Designing a minibinder against an Asp23/Gls24 family protein

The target is an Asp23/Gls24 family envelope stress response protein from a Chloroflexota bacterium, or possibly one domain of it.

Target sequence: MTDIRPQDTITIHPSVLLTTAERAATNVKGVSRMGNIPDVVVNLFRGHPQGNGVVLDLDKDKTVRIELYLVMMAGIDMVQTSKLVQQAVTRSIQDLVGMTVRAVNVHIEDVDYVSAEQPG

Starting binder, 63 residues: SSEEEIEEIRRELEENDEGYMRVLEEGSKLPLSKKELKKIVKKLRKYRKRWEKLMIRYAKALQ

In silico complex, binder last:
Amino acid sequence: MTDIRPQDTITIHPSVLLTTAERAATNVKGVSRMGNIPDVVVNLFRGHPQGNGVVLDLDKDKTVRIELYLVMMAGIDMVQTSKLVQQAVTRSIQDLVGMTVRAVNVHIEDVDYVSAEQPG
Amino acid sequence: SSEEEIEEIRRELEENDEGYMRVLEEGSKLPLSKKELKKIVKKLRKYRKRWEKLMIRYAKALQ
Repeated sequence: MTDIRPQDTITIHPSVLLTTAERAATNVKGVSRMGNIPDVVVNLFRGHPQGNGVVLDLDKDKTVRIELYLVMMAGIDMVQTSKLVQQAVTRSIQDLVGMTVRAVNVHIEDVDYVSAEQPG
Repeated sequence: SSEEEIEEIRRELEENDEGYMRVLEEGSKLPLSKKELKKIVKKLRKYRKRWEKLMIRYAKALQ
């Protein structure tokens, strides 16, 4: 006997959106890793999907605002890399789930110096 | 009034975003020393903290 799950095809699970945004952001050259979401932001967006440096503000009518907390690599162009992240996340979310992305705000929380520090 | 408070907060948010973008532009003028990068990161964190305070004020003003 096979279960019927008509509601699954209409509702998009927030964890899919969080993982999609995280993967899209970290695949951009110049992004080292996801950063931590500051405690103030966690509390401000209590009840909204969040995790691993991503906060989703889901509006009615399939629209979303995305806050990203990233750690960048040293020696990269911060403006260009931030723009590429915004584009990649927007494209991934819209292509995967058909939601409208109203904004992707990129917060650079730190810079990793690993590739530049060892030679001195 | 609440309406004047909300309008002021919106202006401050826009100014804060413009300031953040100017710091990103500083971080785009390569090469940067480690000391310069740390100063830039500190400025970016400062604008983000200011954004947080403005958003808390905004949420309160809408209540």

The site spans the target's helical residues V40, V41, L44, M78 and V79, a strand carrying V106 to I108, and loops that include D77 and E109 to Y113. The binder meets it with two helices and their connecting loop. All structures and outcomes here come from prediction, with no affinity measured. Each mutant is compared with the parent, the best design so far.

1. What happens with V23A and I40V, given that binder V23 has no lasting target contact and I40, on the second helix, rests against target M78? Predicted binding hardly changes, and the parent stays. The new valine still reaches M78, so a slightly smaller hydrophobic group seems sufficient.

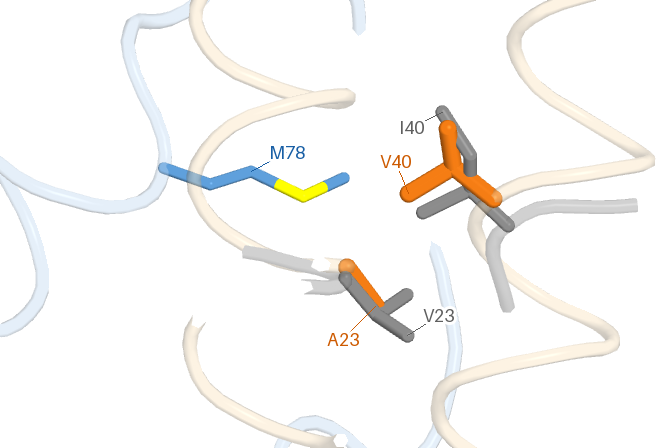
I40V and V23A near target M78, with old side chains gray, new ones orange and target residues blue. Here and below, any dashes link polar atoms that lie close in one sampled model; some don't hold up in repeat predictions, and the text doesn't count them.

2. How about L30I and K34F, where the binder's loop leucine touches target G75 and I76 and its lysine touches target Y113? The mutant is predicted to bind about as well as the parent and is set aside. I30 loses the loop contacts, while F34 lies against target A74, V111, D112 and Y113. Loss and gain may cancel.

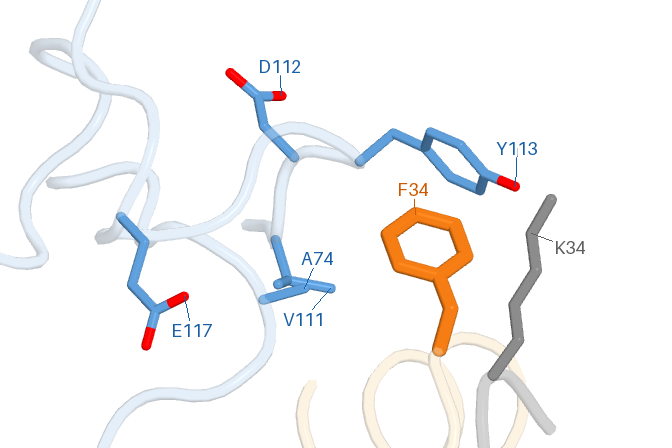
K34F with target A74, V111, D112 and Y113.

3. Binder Y20 hydrogen-bonds to the backbone of target V106 and I108, while binder K34 and L44 touch target Y113 and I108 respectively. What follows from Y20L, K34M and L44K? Together they are predicted to impair binding severely, and no reliable bound arrangement emerges. Leucine cannot supply the tyrosine's hydrogen bonds, and lysine brings charge to a hydrophobic contact; either could contribute.

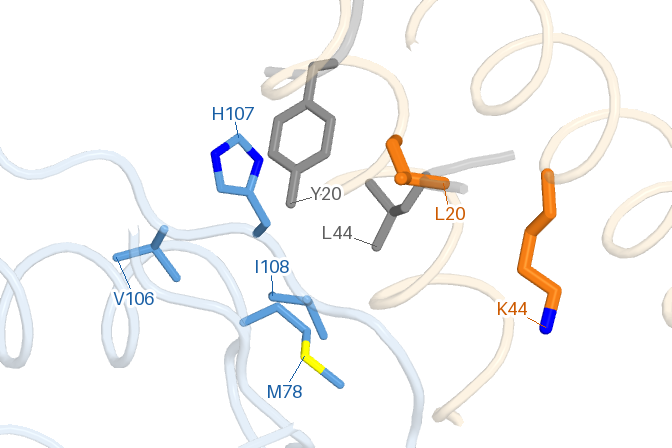
Y20L and L44K with target M78, V106, H107 and I108.

4. Suppose I40V, beside target M78, comes with R50N, at a binder position with no regular target partner? Predicted binding stays level, and neither swap is kept. Valine again maintains the M78 contact, and N50 remains unengaged, which probably explains the indifference.

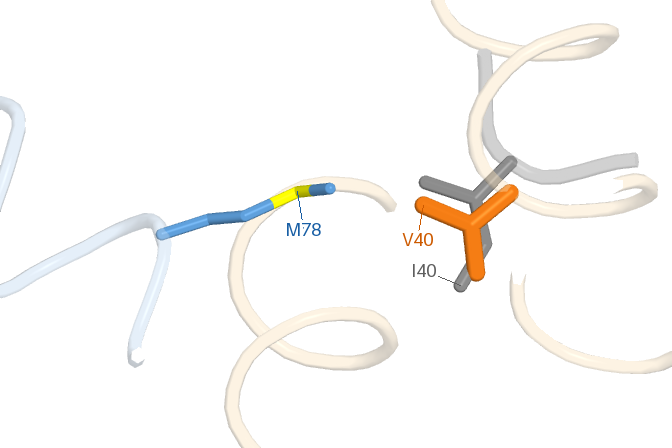
I40V beside target M78.

5. What should we expect from Y20V and L30K, which replace the tyrosine bonded to the target strand and the leucine against target G75 and I76? This pair is predicted to impair binding. The binder cannot be placed with confidence, so its new contacts are unknown. Losing the strand hydrogen bonds is a plausible cause, though the loop swap may share responsibility.

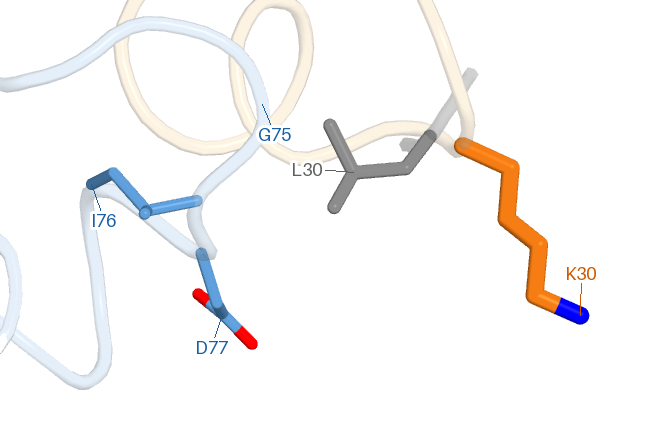
L30K with target G75, I76 and D77.

6. And if that tyrosine undergoes Y20S, while V41N changes the binder valine touching target V111? A large impairment of binding is predicted, again without a dependable model of the complex. Serine has a hydroxyl but probably lacks the reach, and polar asparagine may suit V111 poorly.

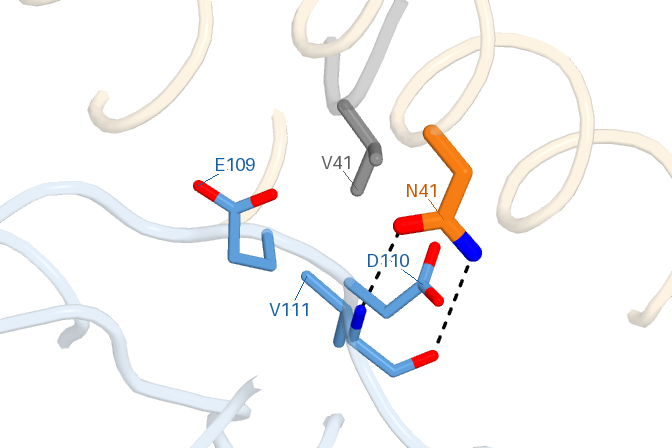
V41N with target E109, D110 and V111.

7. Does it matter if V23A, away from the contacts, joins I56V, which shortens a binder side chain lying on target V40? The swaps are predicted to improve binding, and this mutant becomes the parent. A23 stays unengaged, and V56 only grazes target V40 and L44. The contacts do not explain the gain.

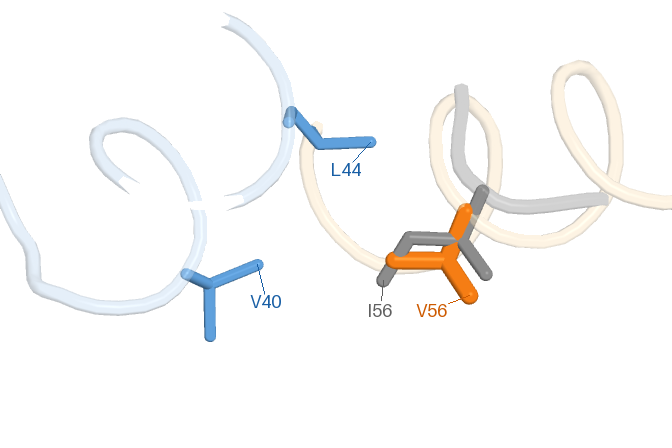
I56V with target V40 and L44.

8. In this parent, L37 touches target A74, V111 and Y113, and E52 touches target P38 and V41. What do L37V and E52A do? Binding is predicted to improve, so both are carried forward. V37 keeps V111 and Y113, and A52 meets target V40. Binder G27 gains a backbone-to-backbone hydrogen bond with target M78, and binder R45 bonds to the backbone of target E109. Smaller side chains may let the helices settle more favorably.

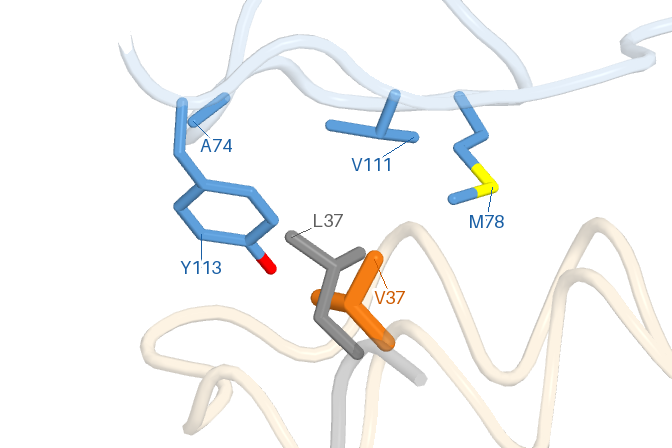
L37V with target A74, M78, V111 and Y113.

9. What of K34R and V37L, at two binder positions touching target Y113, the second also touching V111? They are predicted to impair binding, and the parent stands. R34 keeps Y113 and L37 trades V111 for target A74, but the bond from binder G27 to target M78 disappears. Leucine's bulk might shift the binder, although the swaps are not tested separately.

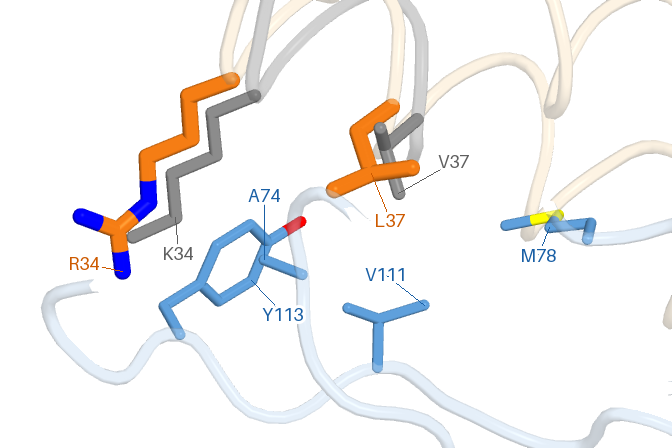
V37L and K34R with target A74, M78, V111 and Y113.

10. Binder K34 touches target Y113, and A52 target V40; binder R48 lies against target P38, Y69 and H107 and forms a salt bridge with E109. Where do K34R, R48G and A52E lead? The trio is predicted to improve binding and gives the new parent. R34 holds Y113, G48 has no lasting contact, and E52 spreads across target P38, V40 and V41. Perhaps removing the arginine makes room for the glutamate, but no single swap can claim the gain.

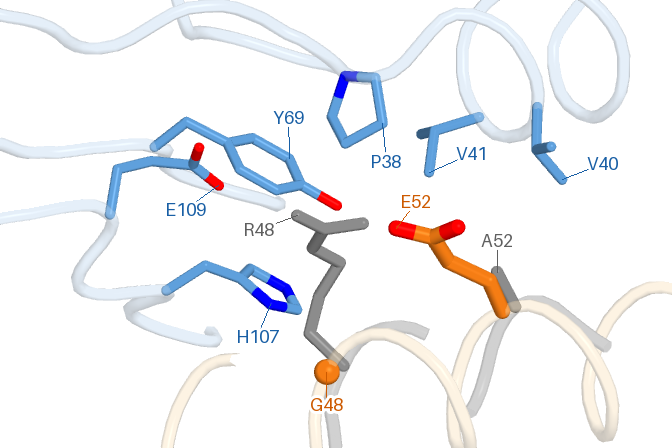
A52E and R48G with target P38, V40, V41, Y69, H107 and E109.

11. How do L24F, L44F and A59L fare, when binder L24 touches target M78, binder L44 touches target I108, and A59 just brushes target L44? They are predicted to impair binding greatly. F24 meets target S82 and I108, F44 meets M78 and I108, and L59 reaches target L44. Yet the hydrogen bonds from binder Y20 to target V106 and binder G27 to target M78 vanish, suggesting that the added bulk displaces them.

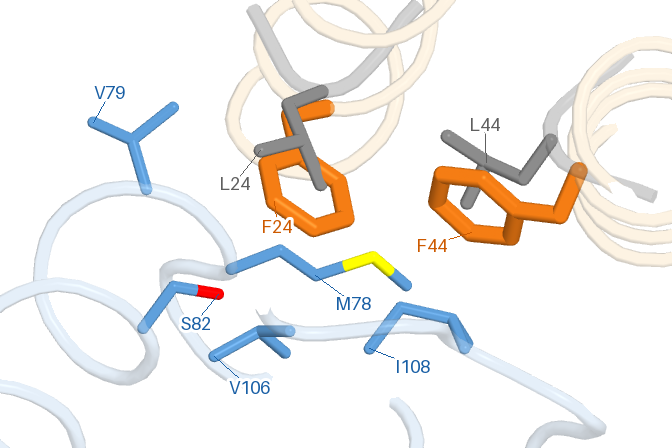
L24F and L44F with target M78, S82, V106 and I108.

12. Is anything altered by R34K and M55Q, whose original side chains rest on target Y113 and L44 respectively? Predicted binding is essentially unchanged, and the parent remains. Both contacts survive, probably because the replacements offer similar lengths of flexible chain.

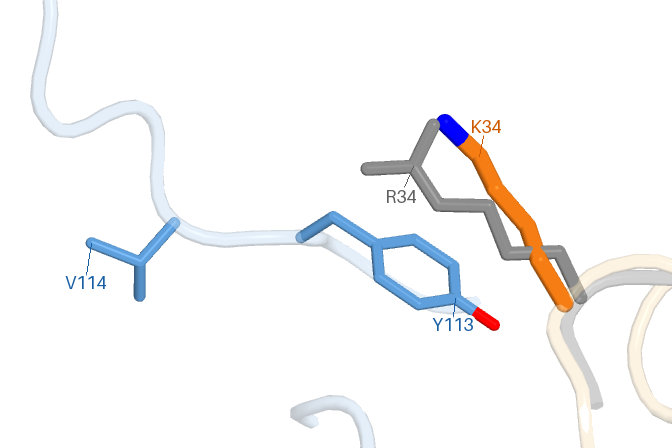
R34K with target Y113 and V114.

13. What if R34K, beside target Y113, comes instead with V41A, trimming a binder valine that only skims target E109, D110 and V111? Here the prediction is sharply impaired binding. K34 keeps Y113 and A41 sits on V111, but binder G27 loses its bond to target M78, and the contacts of binder S28 and L30 rearrange. Since the previous mutant tolerates R34K, V41A is the likelier cause; valine may act as a spacer.

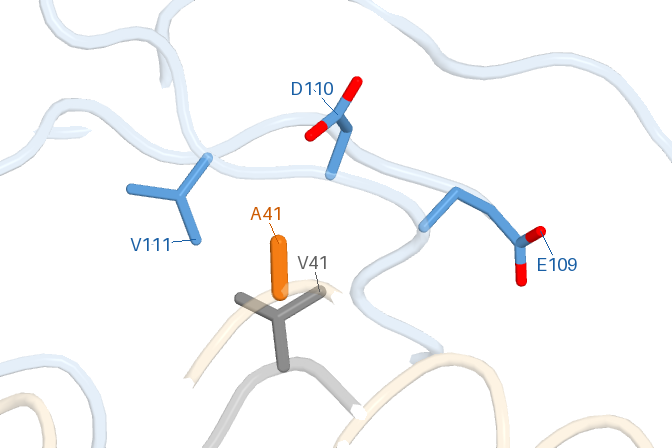
V41A with target E109, D110 and V111.

14. Binder V41 skims target E109 to V111, binder L44 touches target I108, and E52 covers target P38, V40 and V41. What comes of V41I, L44Y and E52Q? The combination is predicted to impair binding. I41 presses on D110 and V111, and Y44 and Q52 keep the old partners, but target M78 loses both its contact with binder L24 and its bond to G27. The larger side chains may lever the first helix away.

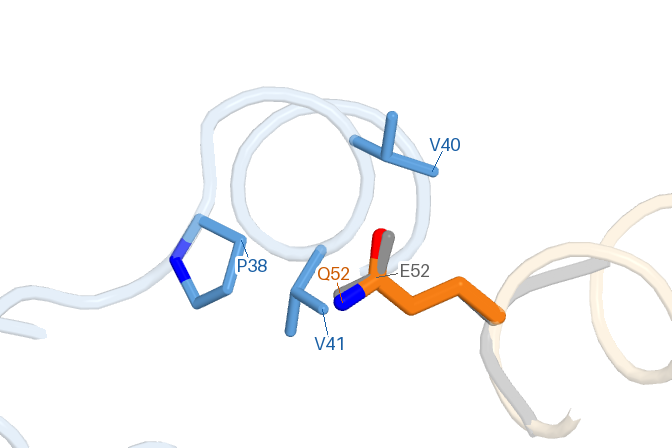
E52Q with target P38, V40 and V41.

15. On the binder's first helix, M21 brushes target V79, L24 touches target M78, and G27 bonds to M78's backbone. How does the design respond to M21L, L24K and G27A? Impaired binding is predicted. L21 rests on V79, and K24 touches target M78 and I108 while hydrogen-bonding to S82 and the V106 backbone. However, binder Y20 loses its V106 bond, and A27 touches M78 without the backbone bond. Lysine may compete with the tyrosine, and alanine's methyl may obstruct close approach.

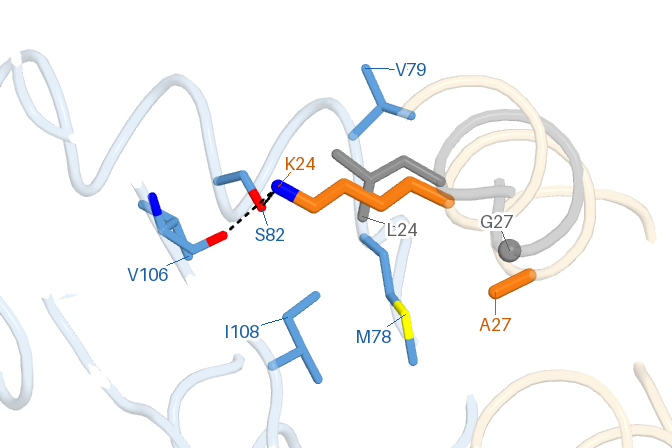
L24K and G27A with target M78, V79, S82, V106 and I108.

16. What about K38R, M55E and Y58L, where only binder M55 has a regular partner, target L44? No real change in binding is predicted, so the parent is retained. R38 and L58 stay unengaged, while E55 exchanges the hydrophobic contact for a salt bridge with target R65, apparently an even trade.

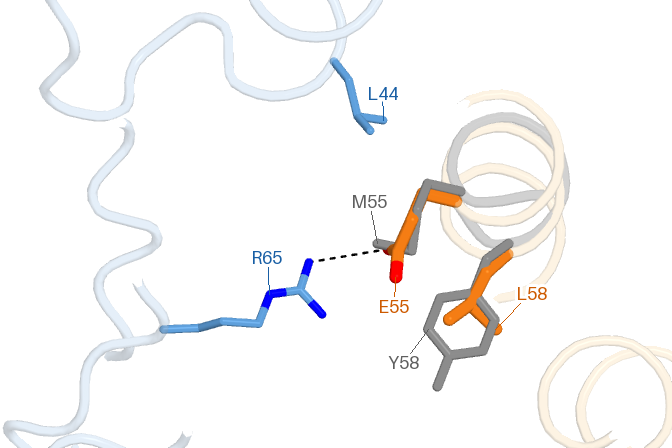
M55E and Y58L with target L44 and R65.

17. How do Y20F and E52D turn out, with the tyrosine bonded to target V106 and I108 and the glutamate lying over target P38, V40 and V41? These swaps are predicted to impair binding and are dropped. F20, lacking the hydroxyl, merely grazes the strand; D52 retains only target V40; and binder G27 loses its backbone bond. Either the missing hydroxyl or the shorter reach could be responsible.

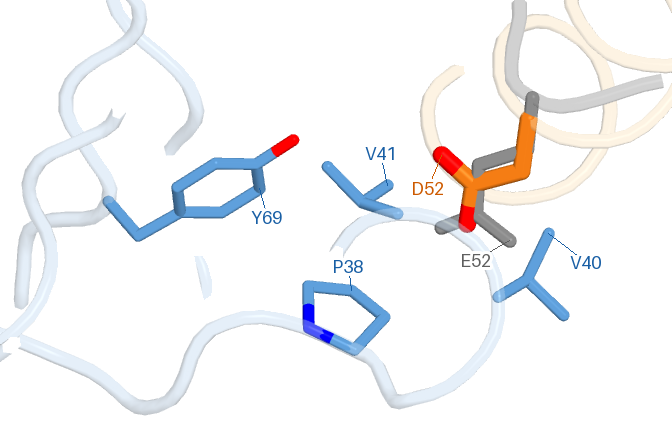
E52D with target P38, V40, V41 and Y69.

The best design overall is mutant 10, predicted to bind far better than the start. It carries V23A, K34R, L37V, R48G and I56V, with position 52 back at glutamate.

Final sequence: SSEEEIEEIRRELEENDEGYMRALEEGSKLPLSRKEVKKIVKKLRKYGKRWEKLMVRYAKALQ

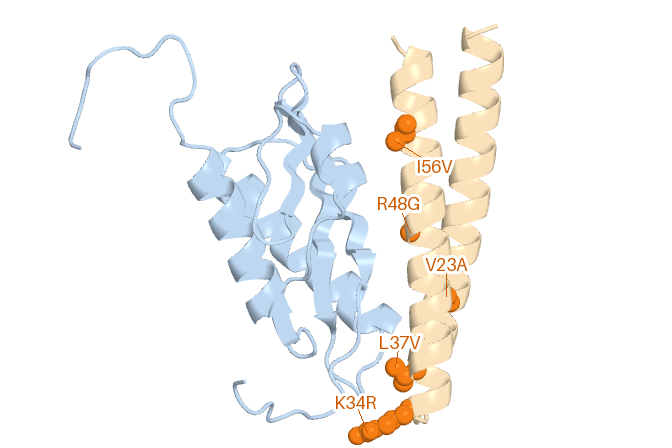
The whole final complex, with the target pale blue, the binder pale orange and side chains that differ from the start as orange spheres.

What, then, does this target want? The predictions favor hydrogen bonds to its backbone: binder Y20 to target V106 and I108, G27 to target M78, S28 to target V79, and R45 to target E109. S28 and R45 also engage the target's acidic D77 and D110. Every mutant replacing Y20 or losing the G27 bond fares worse, though each carries several swaps.

Around these bonds, the predictions favor moderately sized hydrophobic side chains on the binder: L24 and I40 against target M78, L30 on the target's G75 to D77 loop, L44 against target I108, and valines at 37 and 41 near target V111. Farther along, binder W51 covers target E67 and H107, and E52 reaches across target P38, V40 and V41. Binder positions 34 and 55 appear tolerant, and the salt bridge from 48 seems dispensable. The predictions argue against aromatic bulk at binder 24 and 44, charge at those same positions, shrinking binder V41, and buying new side-chain contacts at the cost of the Y20 and G27 hydrogen bonds.